Student: The target is a GYD domain-containing protein from a Chloroflexota bacterium: MAYFLIQATYKPESWANQIEDPRSVEDRIRPAIQALGGRLDSAYYAFGEADVVAIAEFPSNDSAGAFSVMVTAAGAVKSVKTTPLMTVNEGMEMMKKAGKSAGKYKAPLSAQKVTSG

The starting binder is a nanobody, numbered sequentially along its chain: QVQLAESGGGLVQAGGSLRLSCAASGRTIEGFVLGWFRQAPGKERDFVAGIVGKEDFTYYADSVKGRFTITRDNYKNTLYLQMDSLKPEDTAVYYCKGVKLSSRDGGAYEVWGQGTLVTVSS

Predicted starting complex, target first:
């Protein structure tokens, strides 16, 4: 399971319909997330560039992508953006790996063999 | 309205195979995200496999990957789960689920079948 940040913007018509018949955003999206093997962690209205921001777990990038396709194909949102996330611990391990690789590219210009006398 | 009905469950020895069917009635399953879930005694209902889109993109729980295959036949309005290399841990009631998102507000319409029992003996 991996975490994903999901940001969606509704079409004006969808907003009009939601005002007419309000429904929790969790109830609107949790069943579809679950059908794809995922779990909804949290959801918020943002009212900035995105209208809804959610964090969800999915088994893979493919299943998270499928959720994005499903949401887009339904026709109620103008856009959806899905960003894979790392936990803080995963980011730390990535930094340690990057540090080992960066050390391998340290310059052949190392000062140890420069002799100017 | 859509109604789902599972069939094909039964008793099978470890290492064996079963094919589950989920027949839909009332409306076509085109446009639905479809999936299989299972519930072992005393456990919560867990995701097994899902299928979505025109190209039938498929998704599996790690515990069944490589052993189970989800497919669908839109003409027969039926979802399938081919279960190979069955283990005693696969013993559960298996449910099919369909979800469609509303074009009005993106809200989910969800339907479940009644379940079919699969028992895998040692």
């Amino acid at each position: 399971m991996a975490y994903f940040l999901i940001q969606a913007t509704y079409k004006p018509e969808s907003w009009a319909n939601q005002i007419e018949d309000p429904r929790s955003v969790e109830d609107r999206i949790r069943p579809a997330i679950q059908a794809l093997g995922g779990r909804l962690d949290s959801a918020y209205y943002a009212f900035g560039e995105a209208d809804v921001v959610a964090i969800a777990e999915f088994p893979s990038n493919d299943s998270a992508g499928a959720f994005s396709v499903m949401v887009t194909a339904a026709g109620a949102v103008k856009s959806v953006k899905t960003t894979p996330l790392m936990t803080v611990n995963e980011g730390m391990e990535m930094m340690k790996k990057a540090g080992k690789s960066a050390g391998k590219y340290k310059a052949p210009l190392s000062a140890q063999k420069v002799t100017s006398g | 309205q859509v109604q789902l009905a599972e069939s094909g469950g039964g008793l099978v020895q470890a290492g064996g195979s079963l094919r589950l069917s989920c027949a839909a009635s009332g409306r076509t399953i085109e446009g639905f995200v479809l999936g299989w879930f299972r519930q072992a005694p005393g456990k919560e209902r867990d995701f097994v496999a899902g299928i979505v889109g025109k190209e039938d993109f498929t998704y599996y729980a790690d515990s069944v990957k490589g052993r189970f295959t989800i497919t669908r036949d839109n003409y027969k309005n039926t979802l399938y789960l081919q279960m190979d290399s069955l283990k005693p841990e696969d013993t559960a009631v298996y449910y099919c689920k369909g979800v469609k998102l509303s074009s009005r507000d993106g809200g989910a319409y969800e339907v479940w079948g009644q379940g079919t029992l699969v028992t895998v003996s040692s």

Where do they meet?

Tutor: Mostly on target helices. The nanobody's CDRs and framework cover a largely nonpolar patch including P31, A32, A35, L36, A66 and M70, while CDR3 also reaches polar N17, Q18, E20 and R28. Every structure and binding effect we discuss is computed rather than measured.

Student: What do S103A and E110I do in CDR3?

Tutor: They are predicted to diminish binding sharply. Originally, S103 skims target A74 to A76 and E110 rests against target P31. The variant cannot be placed reliably, so the cause is unclear, and we keep the starting design.

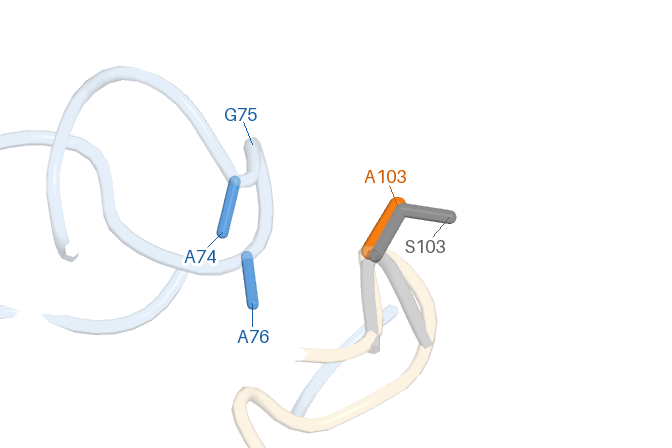
S103A near target A74, G75 and A76, with the old side chain gray, the new one orange and target residues blue. Only one of the repeated predictions is pictured each time, with dashes for its possible hydrogen bonds; the text goes by what most predictions agree on, which may be fewer bonds.

Student: And S103A with Y59F in CDR2?

Tutor: This pair is expected to help and becomes the current lead. F59 loses tyrosine's hydrogen bond to the target's D62 backbone but still lies against L36, D62, S63 and A66, where a plain aromatic ring may suffice. A103 stays peripheral. Its acceptance here casts suspicion on E110I in the previous variant.

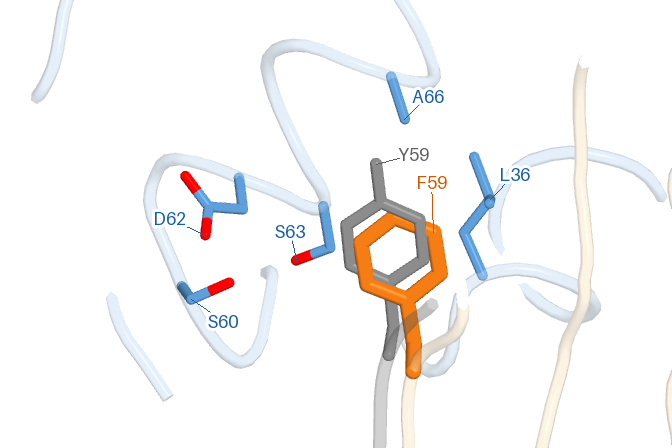
Y59F beside target L36, D62, S63 and A66.

Student: How about S102G and D105N in CDR3?

Tutor: They are expected to hurt badly. In the current lead, S102 grazes target A74 and A76, while D105 touches target Q18 and bonds to R28 through its backbone. No dependable pose emerges for the variant. Added flexibility or lost charge could be responsible.

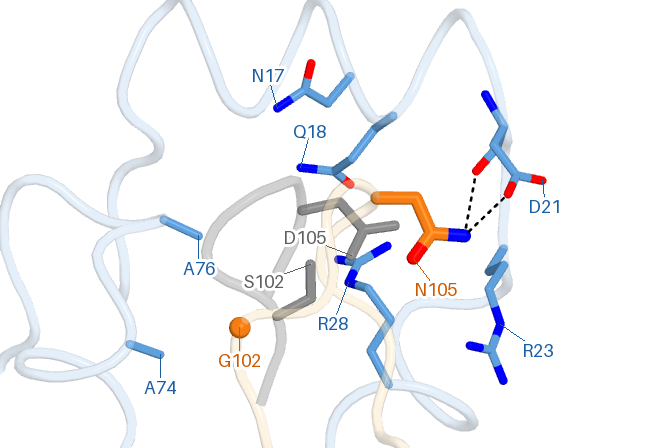
D105N and S102G near target Q18, R28, A74 and A76.

Student: Suppose F59Y comes with G107S in CDR3?

Tutor: Binding is predicted to diminish greatly. Y59 regains its bond to target D62, and S107 hydrogen-bonds to target R28, which glycine only brushed. However, binder A108 loses its backbone bond to target R23, so the new bonds may come at the cost of the loop's fit.

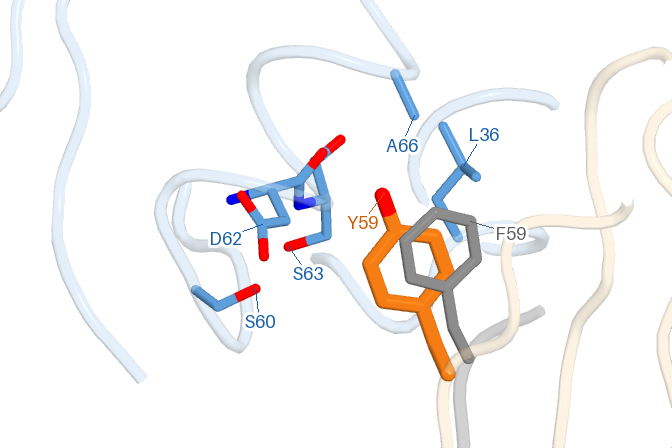
F59Y beside target L36, D62, S63 and A66.

Student: What about A103M and G106E?

Tutor: These are expected to hurt severely. Both original CDR3 residues are small and make only glancing contact, A103 with target A74 to A76 and G106 with target R28 and A76. Longer side chains may not fit, though the variant's pose is too uncertain to tell.

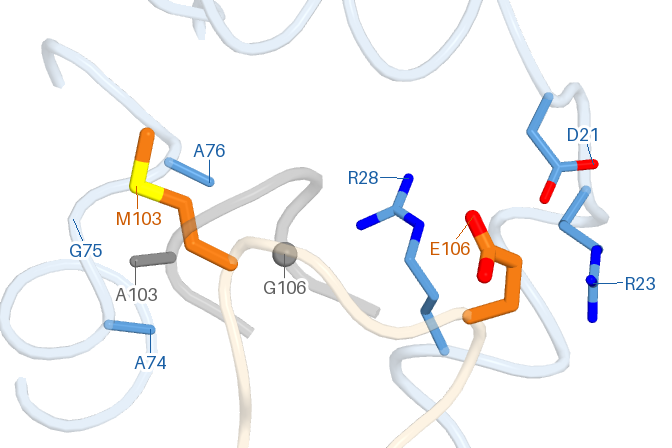
A103M and G106E near target R28, A74, G75 and A76.

Student: And A103S with A108V?

Tutor: Together they are predicted to diminish binding steeply. S103 settles against target G75. V108 touches target R28 and P31 but lacks alanine's backbone bonds to R23 and R28. Branched valine plausibly pushes the backbone out of place, and new contacts elsewhere do not make up the loss.

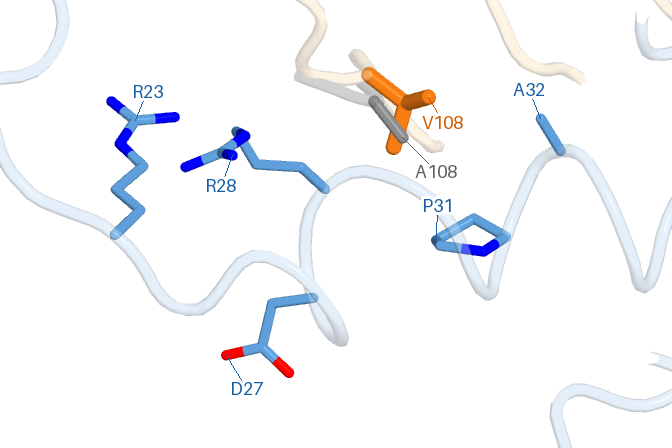
A108V beside target R23, R28 and P31.

Student: How do S102M and E110S fare?

Tutor: They are expected to hurt. Methionine, like serine, hardly reaches target A74 and A76. The shorter S110 nearly loses target P31, and binder K97 stops resting against that proline too. Thinner coverage of P31 may be the cost.

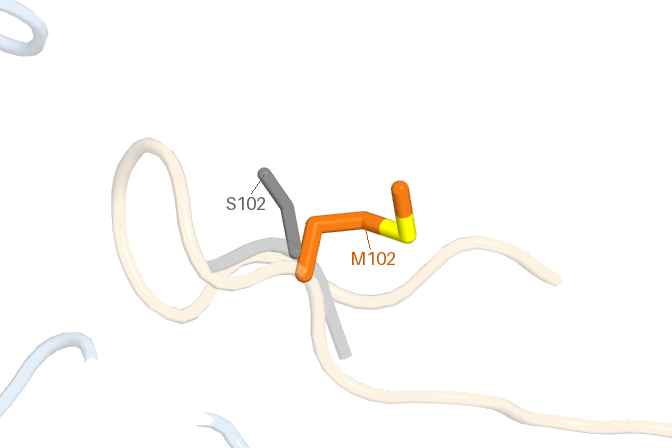
S102M, with no target residue close enough to be drawn.

Student: What happens with V52E in CDR2 and V99S in CDR3?

Tutor: Binding is predicted to diminish drastically. V52 sits against target L36, and V99 against target P31, A32 and A35. The variant has no trustworthy pose, but charged or polar groups probably suit this greasy surface poorly.

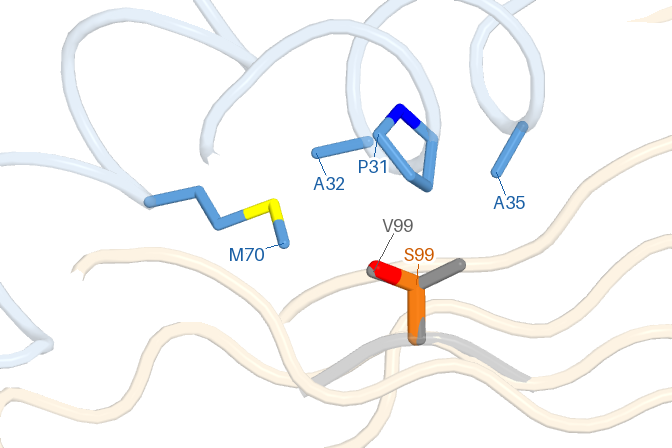
V99S laid onto the earlier design's pose, near target P31, A32, A35 and M70.

Student: And V33L in CDR1 with F57W in CDR2?

Tutor: They are predicted to boost binding, and the current lead takes both. L33 keeps valine's contacts with target A35, L36 and M70 and adds A32. Whereas F57 had no lasting contact, W57 lies along target D62, G65, A66 and V69, and its ring NH can hydrogen-bond to D62. Binder V52 also shifts from target L36 to M70. Fuller coverage of the helices is a plausible reason, though neither swap is isolated.

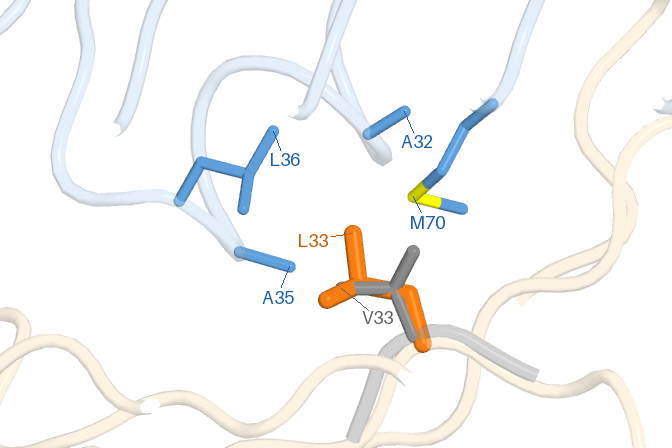
V33L among target A32, A35, L36 and M70.

Student: What do L101Y and A103G do?

Tutor: They are expected to hurt considerably. Y101 keeps leucine's contacts with target M70, V71 and A74 and adds A32, while G103 stays marginal. But binder R104 loses a hydrogen bond to target N17, and binder D105 approaches the similarly charged target D21. Either the bulky ring or the flexible glycine could be shifting CDR3.

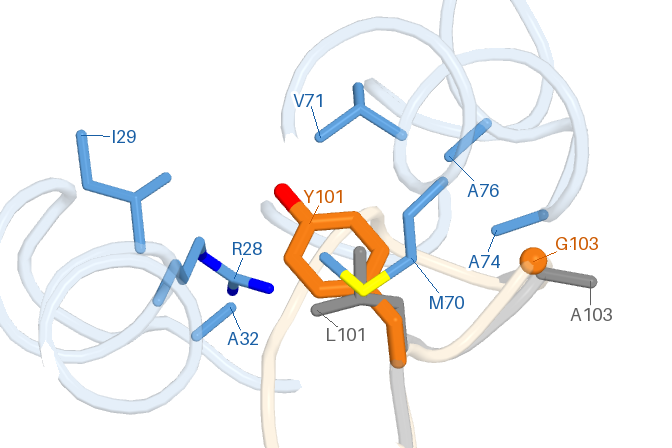
L101Y and A103G near target A32, M70, V71 and A74.

Student: How about D105S and G106S?

Tutor: The serines are predicted to diminish binding substantially. In the current lead, D105 forms a salt bridge with target R28, which neutral S105 replaces with a backbone bond. S106 gains a backbone bond to target R23, but binder R104 loses its own to target N17. Lost charge pairing and a rearranged loop may both contribute.

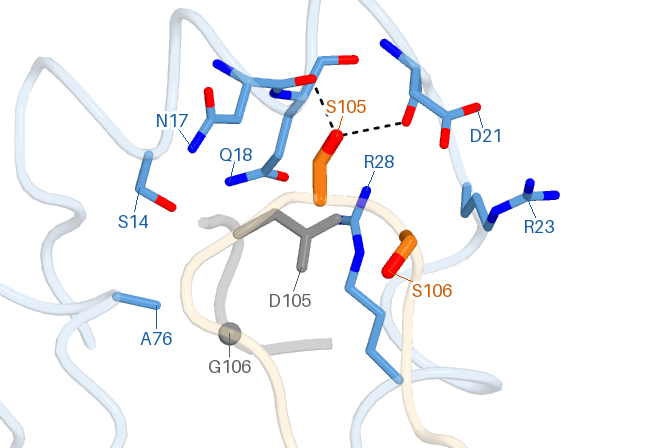
D105S and G106S near target N17, Q18, R23 and R28.

Student: And W57F with K97I in CDR3?

Tutor: That combination is expected to hurt. F57 gives up tryptophan's hydrogen bond and its contacts along target D62 to V69. K97 touches target P31 and bonds to its backbone, whereas isoleucine has no side-chain donor and merely grazes target A35. Either loss could matter.

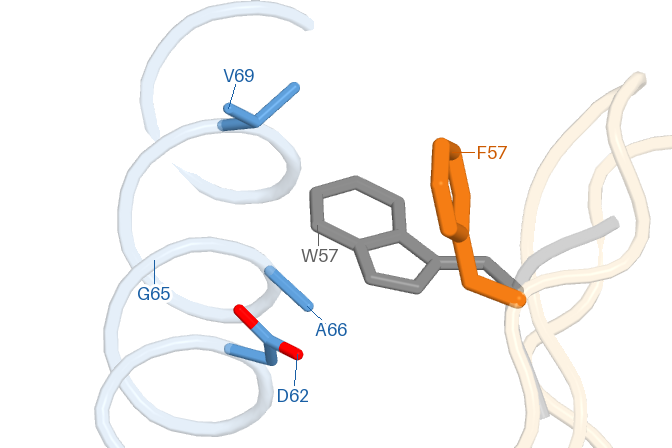
W57F near target D62, G65, A66 and V69.

Student: What about G106F and E110V?

Tutor: They are predicted to diminish binding heavily. F106 reaches target Y10, I29 and V71, and V110 still touches target P31. Yet binder A108 loses its backbone bonds to target R23 and R28, and binder D105 leaves target Q18 and nears D21. Accommodating the ring may displace the loop.

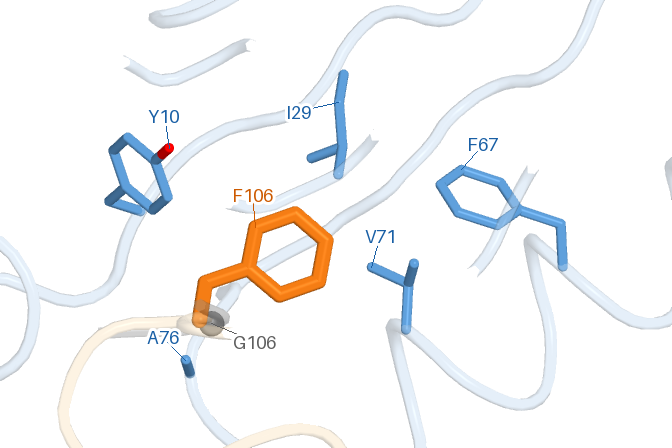
G106F among target Y10, I29 and V71.

Student: Suppose F59Y is paired with S102D?

Tutor: It is expected to hurt a great deal. Y59 bonds to the target's D62 backbone, but both it and binder W57 lose contact with target A66. D102 only skims target A76, leaving its charge without an evident partner. Either change could be the burden.

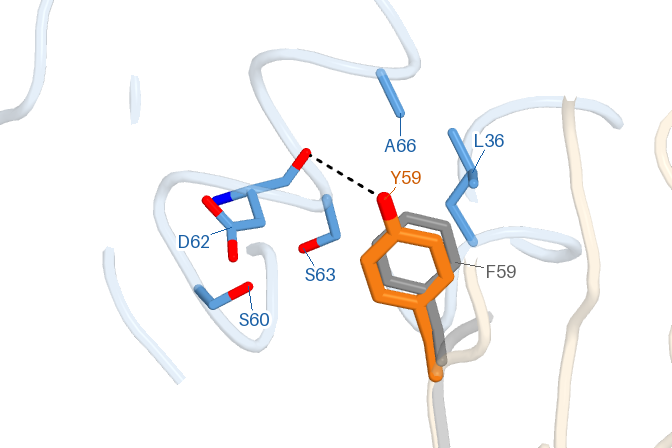
F59Y near target L36, D62, S63 and A66.

Student: And L33I with W57F?

Tutor: Predicted binding is essentially unchanged, so the current lead stays. I33 touches the same target residues as leucine: A32, A35, L36 and M70. F57 again loses tryptophan's contacts, while binder V52 regains target L36. So W57 looks dispensable here, hinting that K97I caused the earlier decline, unless I33 is compensating.

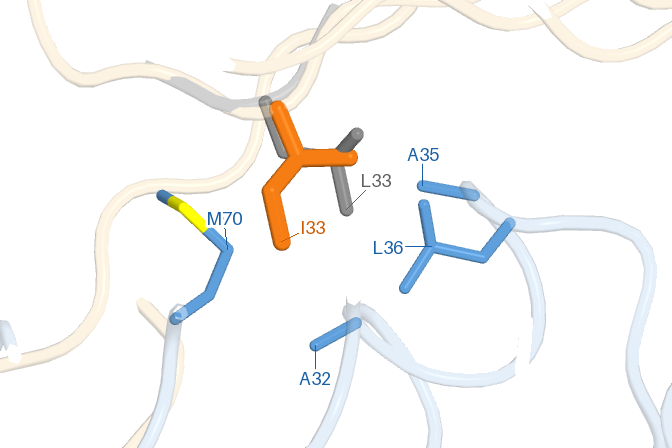
L33I among target A32, A35, L36 and M70.

Student: How do F59Y and D105S fare together?

Tutor: They are expected to hurt markedly. Y59 restores the bond to target D62, but binder W57 slips off target A66. S105 hydrogen-bonds to target Q18 and R28, without aspartate's salt bridge. Both swaps have appeared in other poor variants, so the blame is hard to divide.

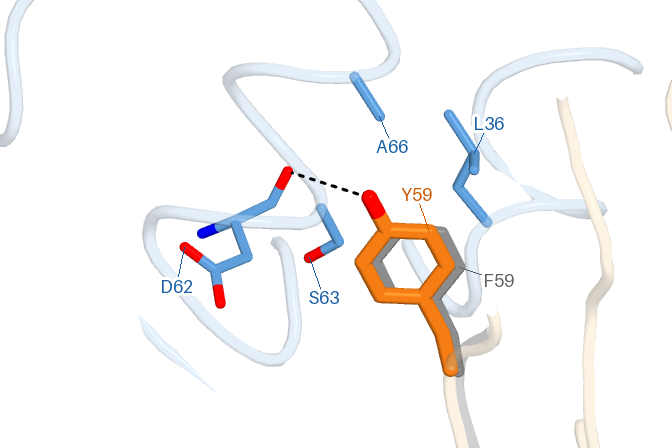
F59Y beside target L36, D62, S63 and A66.

Student: What about L33I with G50R in CDR2?

Tutor: Binding is predicted to diminish sharply, and the variant cannot be positioned with confidence. Since L33I was tolerated before, G50R is the likelier cause. Glycine lies just off target A35, probably leaving little room for a long, charged arginine.

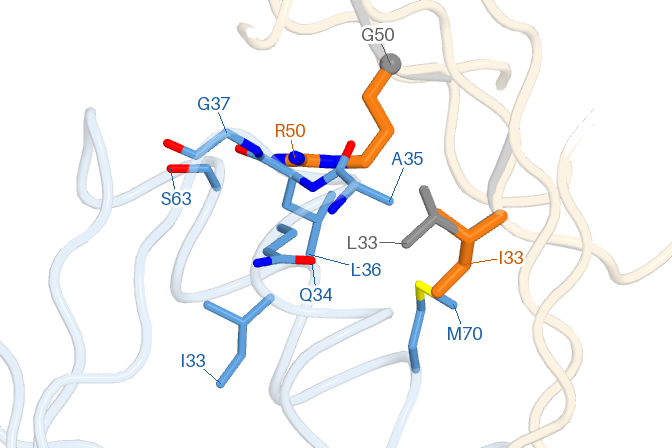
L33I and G50R laid onto the earlier design's pose, near target Q34, A35, L36 and M70.

Student: And V52Y with E55G, both in CDR2?

Tutor: These are expected to help, and both join the current lead. Y52 contacts target M70 as valine did, and neither residue at binder position 55 holds a steady contact. The contacts don't explain the gain, though aromatic rings often sit well against methionine and glycine could relax the loop.

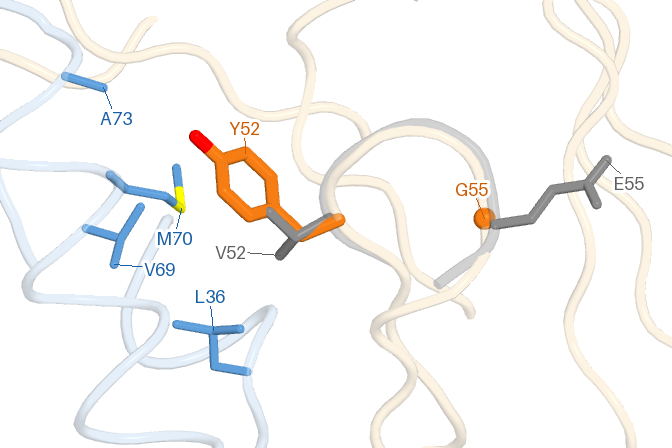
V52Y and E55G, with target L36, V69, M70 and A73.

Student: What do Y52H and G106T do?

Tutor: They are predicted to diminish binding greatly. H52 still meets target M70, and T106 adds a hydrogen bond to target R28, but binder W57 loses its hold on target D62. The smaller, more polar ring may unsettle CDR2, or threonine may strain CDR3.

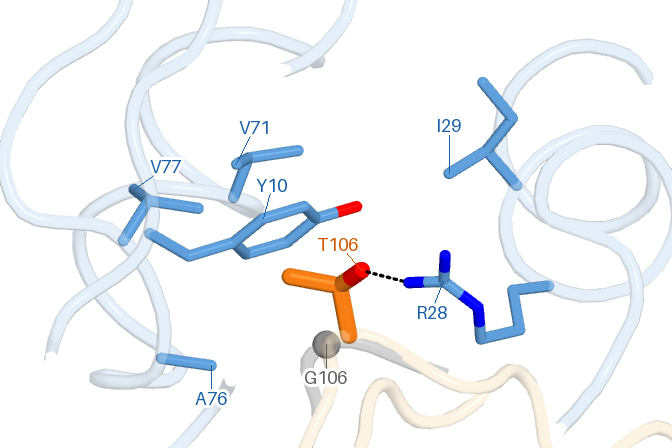
G106T near target Y10, R28, I29 and V71.

Student: Which design is best overall?

Tutor: The one carrying V33L, V52Y, E55G, F57W, Y59F and S103A. It has a confidently modelled interface and is predicted to bind far better than the start.

Its sequence is: QVQLAESGGGLVQAGGSLRLSCAASGRTIEGFLLGWFRQAPGKERDFVAGIYGKGDWTFYADSVKGRFTITRDNYKNTLYLQMDSLKPEDTAVYYCKGVKLSARDGGAYEVWGQGTLVTVSS

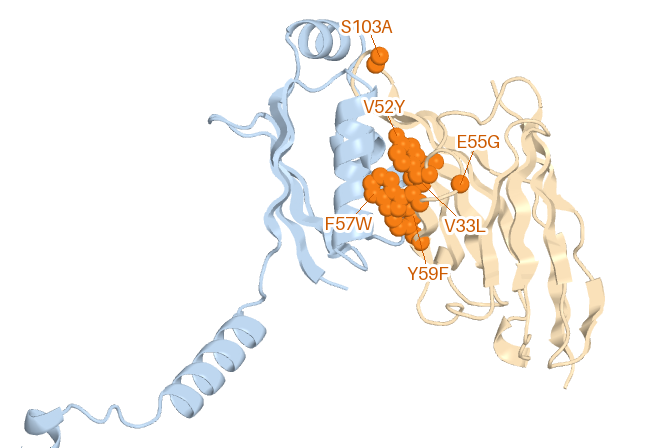
The final complex, with the target pale blue, the binder pale orange and side chains that differ from the start as orange spheres.

Student: So what does this target want from a binder?

Tutor: The predictions favor nonpolar coverage of its helices. That means leucine or isoleucine at binder position 33 against target A32, A35, L36 and M70, with binder V99 and L101 alongside. Aromatic side chains complete the cover: Y52 on target M70, F59 and optionally W57 near target A66, and framework F37 and F47 around target A35.

In CDR3, they favor keeping the polar contacts: K97 to the target's P31 backbone, R104 to target N17 and E20, D105 near target Q18 and R28, and the A108 backbone to target R23 and R28. Binder E110 is best left against target P31.

They disfavor enlarging binder G50, G106, G107 or A108, putting charged or small polar residues on the nonpolar patch, and restoring tyrosine at 59. The swaps come in pairs, so these individual preferences are inferences. Still, an added hydrogen bond or contact repeatedly fails to improve predicted binding when existing ones are lost.